User: The target is a thioredoxin from Methylophilus sp., and the binder is an 81-residue minibinder.

Target sequence: MRRFFCKDALIEATNTHIHPEENHMKPFLLSALLLFSSLAQAEVTPFNAAEFDQKMKAGEAMVVAAHAPWCPTCRAQKPLLKALSLQPEYQALTIYEIDFDSQKTVLAGLKINRQSTIVAFKHGKEVSRSIGATSTSAIASVLKATE

Starting binder: MSARRRIIGIAEYFLEQPEPPPRDVRRGLAEIFRRALPDNDGELSDADVAELRRLIEGLYDADKETFFSLMRQIRRVALRQ

Folding the sequences together gives this model.
Amino acid sequence: MRRFFCKDALIEATNTHIHPEENHMKPFLLSALLLFSSLAQAEVTPFNAAEFDQKMKAGEAMVVAAHAPWCPTCRAQKPLLKALSLQPEYQALTIYEIDFDSQKTVLAGLKINRQSTIVAFKHGKEVSRSIGATSTSAIASVLKATE
Amino acid sequence: MSARRRIIGIAEYFLEQPEPPPRDVRRGLAEIFRRALPDNDGELSDADVAELRRLIEGLYDADKETFFSLMRQIRRVALRQ
């Protein structure tokens, strides 16, 4: 887990691999044609450690949700998270789905011990957490903490 | 994104699902749709808003068999020009 929260070593390791603007000198081939014409709206997306670490350092608002397909509570949460992510107040909010079964290192680093845990971050820190919420108001309360 | 486009996006997401969601989710959707309607920026006529409101109220007690029908009707009204 130190990879996701260790500012100096992990970030410099990822940055030595990435100068995307400079490494894309050759991709004049894909810059204009491969740009998605649709703006990235608020979205529920699989957890990405490099993106999460970058957003945490930038102080950006984000949410993680620990999901397991065998978890009835998680199955109720997922469609509500999707519907909420389309609301105007959350259009800039990234919602990451962490796979509870296969991403144990990520869960441990975020101190997530239970499926159906939703955690909100802003300003480089956790600002809200809920376990087992299935009502729209309870889920929205966690997301509202990112405002 | 306008309320009209948000309503369409939500309805299309659920129409792509293989089965209707559980009752708590269906009621949660009704709450989300109802909150979106007042902020429609004039893109929906008053008649369309009223029709959407009635369809959304139907979600609170919708069984699984009527859920997709309500989603299709909501999408259709929101797409109306």

Where does the binder sit?

Expert: It lies against the target helix running from Ala76 to Leu86, the loop that follows, and nearby Thr136. The helix offers mostly nonpolar side chains, while the loop brings polar Gln87 and acidic Glu89. All structures and effects on binding here are computed rather than measured, so they may be mistaken. Each trial is compared with the template, meaning the best design so far.

User: What does the replacement Y13R do?

Expert: Y13R ranks lower. Tyr13, in the binder's first helix, rests against target Lys82, but with arginine the binder has no reliable placement. Putting a positive charge beside that lysine may be unfavorable.

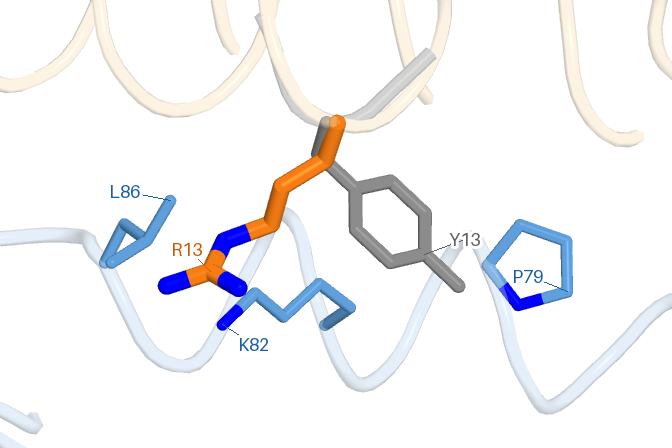
Y13R is laid onto the template's pose, with the old side chain gray, the new one orange, and target Pro79, Lys82 and Leu86 blue. Throughout, dashed lines are the polar contacts of just the one model drawn; the text follows the consensus of the predictions, so the two can differ.

User: What about I32H with A36N?

Expert: The pair ranks lower. In the binder's second helix, Ile32 nestles against target Ala83, Leu84, Gln87 and Thr136, while Ala36 only grazes Gln87. The variant's pose is uncertain. Histidine may be too polar for this patch, though the trial cannot separate the replacements.

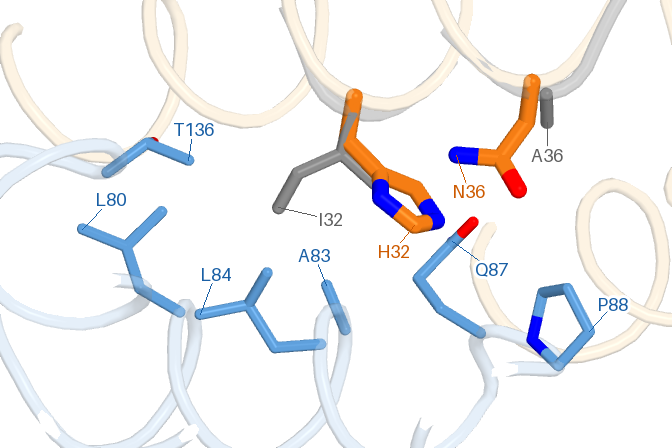
I32H and A36N are overlaid on the template's pose near target Ala83, Leu84 and Gln87.

User: And I32T alone?

Expert: I32T also ranks lower. Threonine branches like isoleucine but is shorter and carries a hydroxyl, so it probably covers target Ala83 and Leu84 less well. No dependable pose emerges.

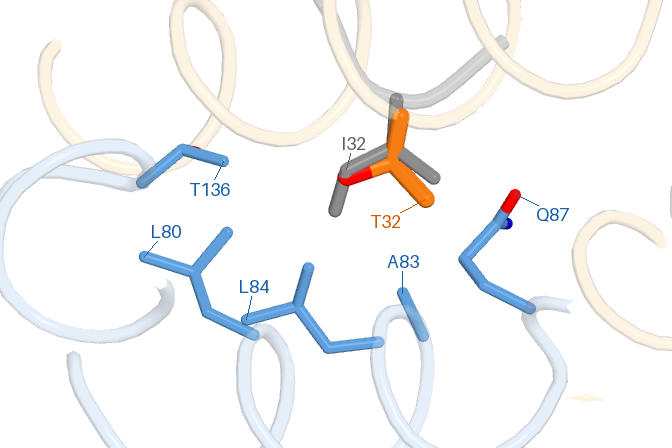
I32T is set on the template's pose beside target Ala83, Leu84 and Thr136.

User: How do R6F and I32Y fare together?

Expert: They rank lower. Arg6, in the binder's first helix, lies along target Leu86, Gln87 and Pro88, next to the patch that binder Ile32 covers. With both rings introduced, the binder cannot be placed reliably, and either could be responsible.

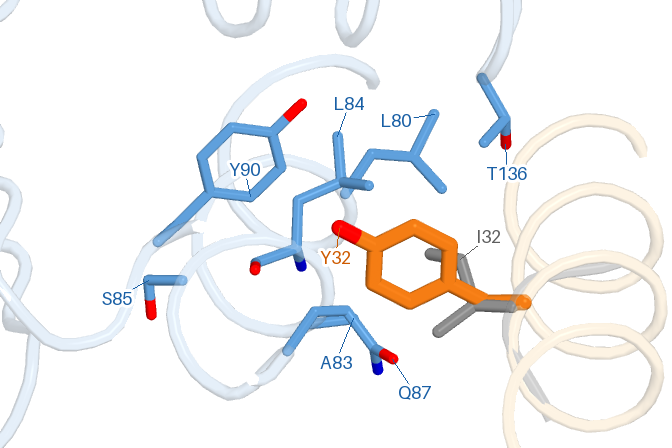
I32Y is superimposed on the template's pose among target Leu80, Ala83, Leu84 and Gln87.

User: What happens with E31D?

Expert: The ranking is about level, so the template stays. Glu31, in the binder's second helix, just brushes target Thr136. The shorter aspartate keeps the charge but makes no lasting contact, and binder Ile32 loses touch with target Gln87. Neither contact seems to matter much.

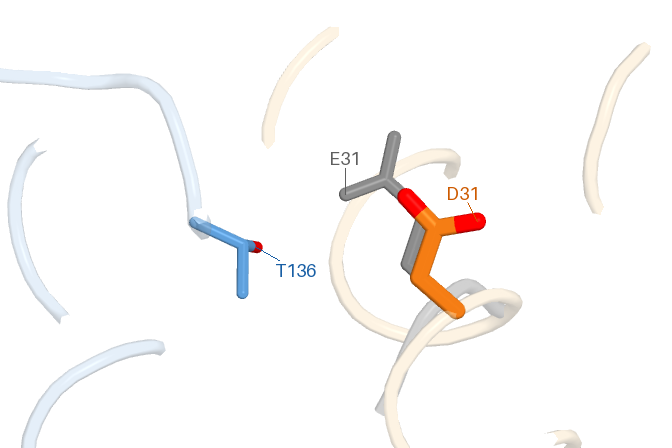
E31D is shown beside target Thr136.

User: And E31L at the same position?

Expert: E31L ranks lower. The faint contact with target Thr136 gives way to an uncertain pose. Since aspartate is tolerated and leucine is not, charge or polarity may count for more here than reaching the target.

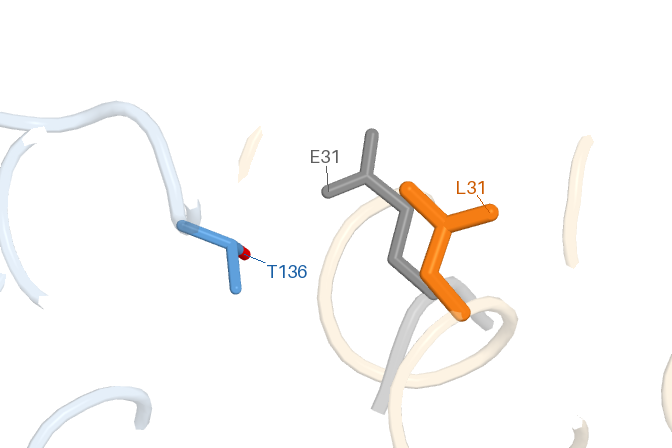
E31L appears with target Thr136.

User: What comes of combining R6K and Y13R?

Expert: The combination ranks lower. It alters the binder's contacts with both the target's Leu86 to Pro88 stretch and its Lys82, and leaves no clear pose. Y13R already ranks lower alone, so this says little about lysine at position 6.

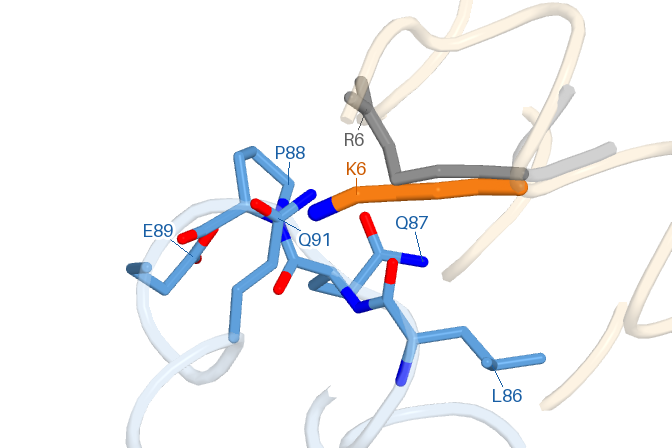
R6K is laid onto the template's pose by target Leu86, Gln87 and Pro88.

User: How about V25F with A36V?

Expert: This variant ranks lower. Val25, in the binder's second helix, fits against target Ala76, Pro79 and Leu80, while Ala36 sits at the edge by target Gln87. Phenylalanine may be too bulky, or valine may suit the helix less than alanine. The pose is too uncertain to tell.

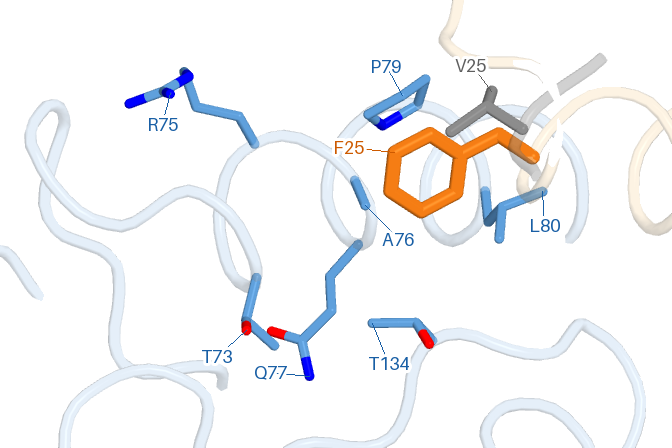
V25F is overlaid on the template's pose near target Ala76, Pro79 and Leu80.

User: What do M1S and F67Y do?

Expert: Together they rank higher, and both enter the template. Met1, at the binder's tip, leans on target Gln41, whereas serine makes no consistent contact. Position 67, in the fourth helix, has no stable target contact with either ring. Elsewhere, binder Phe14 gains contact with target Ala83, and binder Glu31 with target Thr136. The benefit may be indirect, and neither replacement can be credited alone.

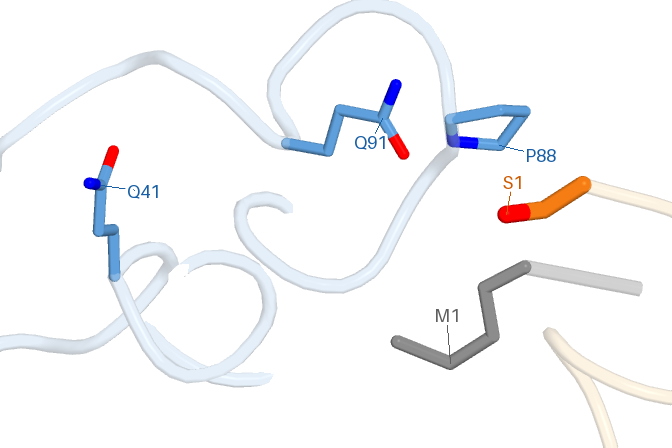
M1S is shown with target Gln41, Pro88 and Gln91.

User: What is the result of I32S?

Expert: It ranks far lower. In this template, binder Ile32 covers target Ala83, Leu84 and Thr136, and with serine no trustworthy pose remains. As with threonine, a small hydroxyl side chain seems a poor substitute for nonpolar bulk.

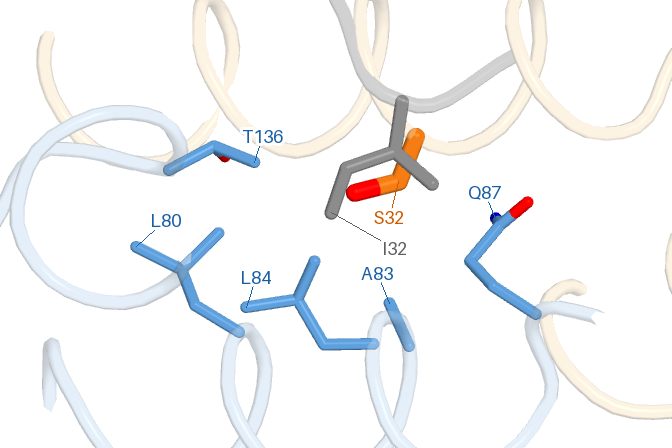
I32S appears among target Ala83, Leu84 and Thr136.

User: And I10W?

Expert: I10W ranks far lower. Ile10, in the binder's first helix, touches target Leu86, while the tryptophan variant has no settled placement. Its large double ring plausibly does not fit between the helices of binder and target.

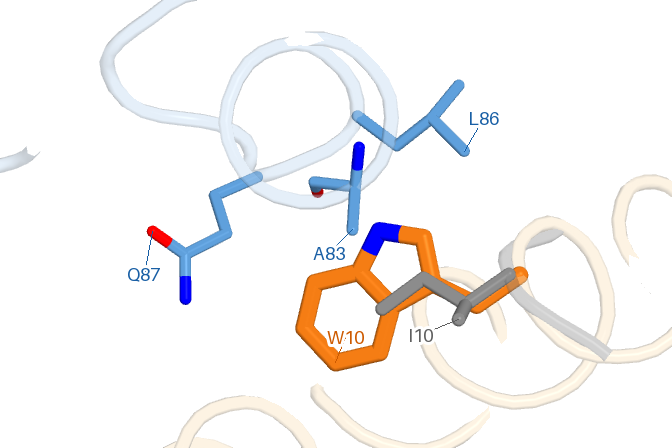
I10W is set on the template's pose beside target Ala83, Leu86 and Gln87.

User: How does P38A do?

Expert: P38A ranks far higher and is carried forward. Neither proline nor alanine at this spot in the binder's second helix makes lasting contact with the target. Elsewhere, binder Arg6 gains contact with target Leu86, binder Tyr13 reaches target Pro79, and binder Arg35 forms a salt bridge with target Glu89. The Phe14 and Glu31 contacts gained earlier disappear. Proline restricts the backbone and lacks an amide hydrogen, so alanine may let the helix settle more favorably.

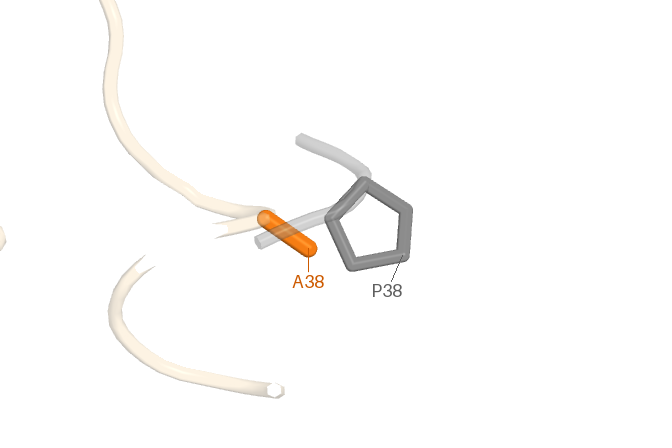
P38A is shown with no target residue close enough to draw.

User: What about R6F with G28Y?

Expert: That pair ranks far lower. Gly28, in the binder's second helix, hydrogen bonds through its backbone to target Thr136, and binder Arg6 lines target Leu86 to Pro88. The variant's pose is unresolved. Tyrosine could block the close approach that glycine allows, but losing arginine may also contribute.

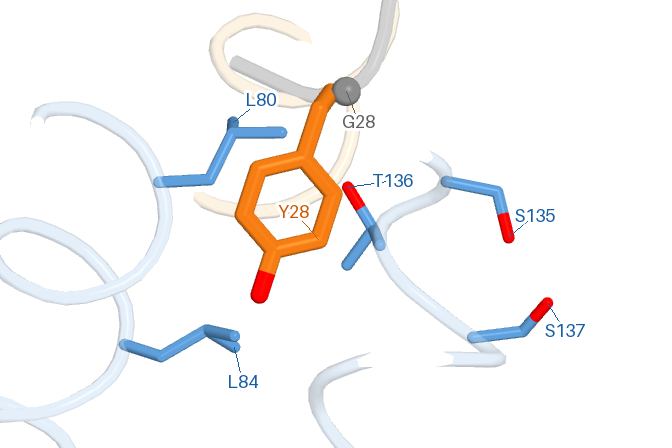
G28Y is superimposed on the template's pose near target Leu80, Ser135 and Thr136.

User: What does R5P do?

Expert: With R5P the design ranks lower. Binder Arg5 only skims target Leu39 and Gln41, and proline keeps no regular contact. So little is lost directly that disturbance of the first helix by proline is a likelier explanation.

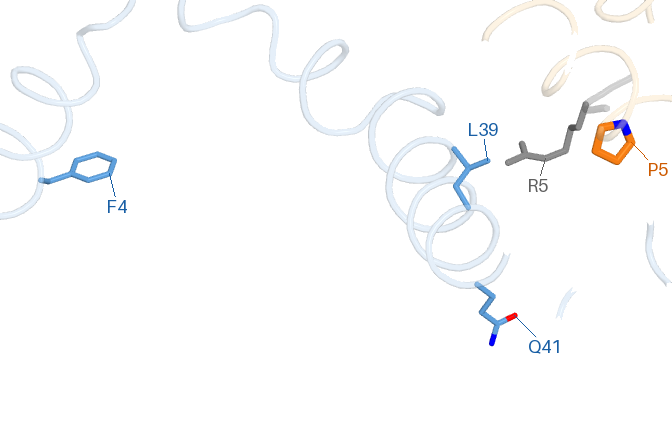
R5P appears with target Phe4, Leu39 and Gln41.

User: And I32V together with R35S?

Expert: They rank far lower. Valine trims the binder side chain that covers target Ala83, Leu84 and Thr136. Serine removes binder Arg35, which lies against target Gln87 and pairs with Glu89. No clear pose results, and lost packing cannot be separated from lost charge.

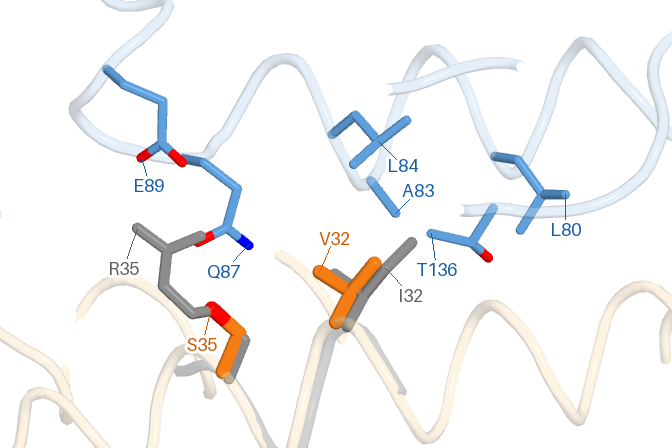
I32V and R35S are shown with target Ala83, Leu84, Gln87 and Glu89.

User: How does I32H fare by itself?

Expert: Alone, I32H ranks far lower. Isoleucine's fit against target Ala83, Leu84 and Thr136 gives way to an unreliable placement. A flat, polar ring apparently suits this patch poorly, as the small polar side chains do.

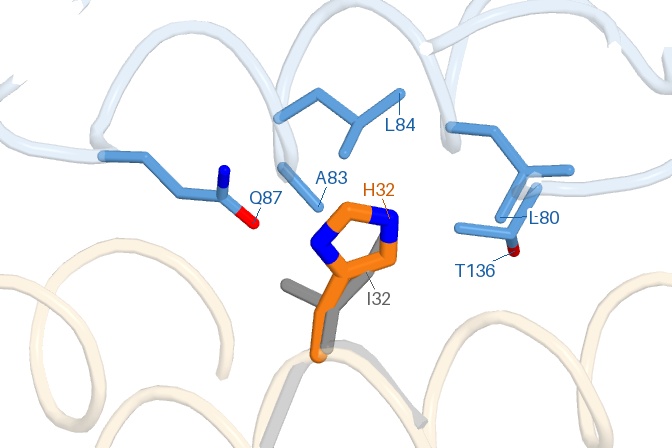
I32H is laid onto the template's pose among target Ala83, Leu84 and Thr136.

User: What happens with F14L?

Expert: F14L ranks far higher and joins the template. Phe14, in the binder's first helix, presses on target Pro79, which leucine only grazes. However, binder Leu29 in the second helix now meets target Pro79 and Leu80. The smaller side chain may make room for that neighbor to reach the nonpolar surface.

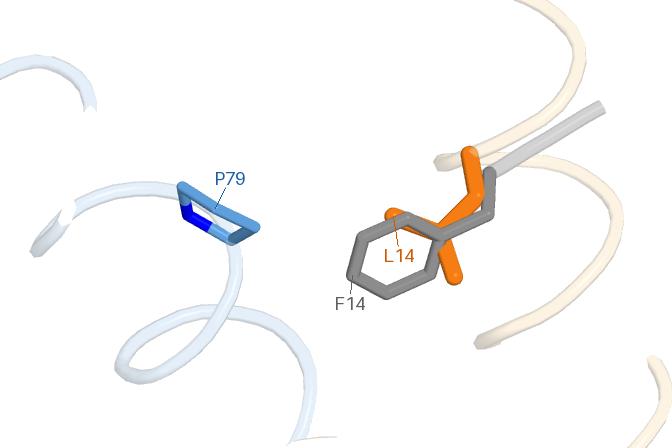
F14L is shown next to target Pro79.

User: What about R6Y?

Expert: R6Y ranks far lower. Tyrosine keeps arginine's contacts with target Leu86 and Gln87 and adds a hydrogen bond to the backbone of target Ala83, but it gives up Pro88. Binder Leu29 also loses target Pro79, and binder Arg35 loses its salt bridge to target Glu89. The new bond seems not to repay these wider losses.

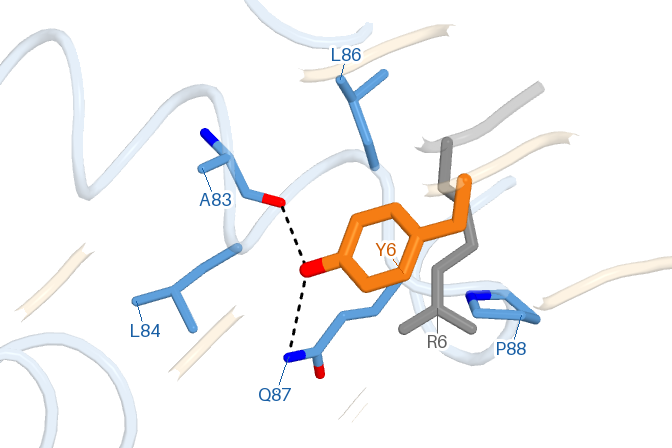
R6Y appears with target Ala83, Leu86, Gln87 and Pro88.

User: And Y13R on the current template?

Expert: Here Y13R ranks far lower. Binder Tyr13 rests on target Pro79 and Lys82. With arginine the binder takes a different pose, in which the new side chain hydrogen bonds to the backbone of target Ser85 and Leu86 and lies against Leu86 and Gln91. As before, arginine seems ill suited to the ring's place beside a lysine.

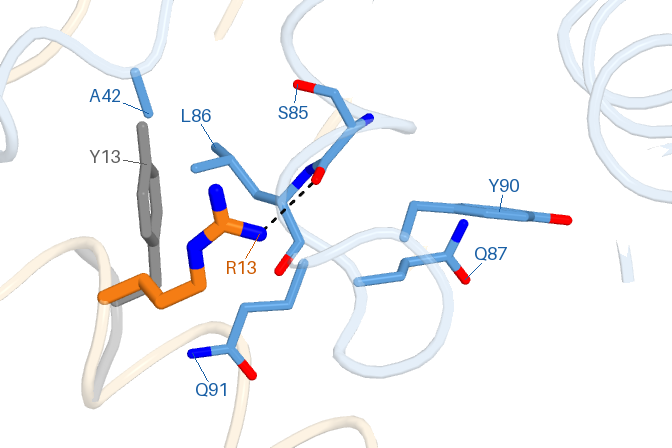
Y13R is shown with the old binder laid onto the new pose, near target Ser85, Leu86 and Gln91.

User: Which design is best overall?

Expert: It is the one carrying M1S, F14L, P38A and F67Y. It ranks far higher than the start, and its interface is predicted with confidence. In that model, binder Ser1 also hydrogen bonds to the backbone of target Leu86.

Final binder: SSARRRIIGIAEYLLEQPEPPPRDVRRGLAEIFRRALADNDGELSDADVAELRRLIEGLYDADKETYFSLMRQIRRVALRQ

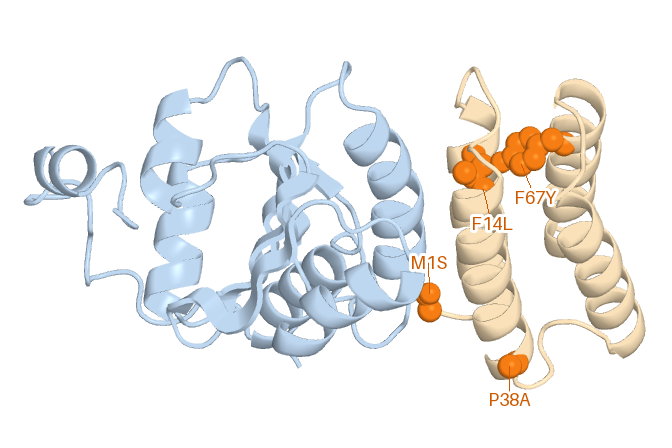
The whole final complex has the target pale blue, the binder pale orange, and side chains that differ from the start as orange spheres.

User: What does this target want from a binder?

Expert: The predictions favor moderately sized nonpolar side chains along the target helix. Binder Ile32 covers target Ala83, Leu84 and Thr136, binder Ile10 meets Ala83, and binder Val25 and Leu29 share the surface of target Ala76, Pro79 and Leu80. Around this core, they favor the binder's Tyr13 ring against target Pro79 and Lys82, its long Arg6 along Leu86 to Pro88, its tiny Gly28 by Thr136, and its positive Arg35 opposite Glu89. Support for Val25, Gly28 and Arg35 comes only from contacts and paired replacements, and for Leu29 from contacts alone.

They also favor leucine at binder position 14 and alanine at 38, which seem to help other residues engage, and an acidic residue over leucine at 31. They disfavor polar side chains at 32, tryptophan at 10, tyrosine at 6, arginine at 13 and proline at helical positions 5 and 38. Large rings at 25 and 28 look risky too, though less certainly.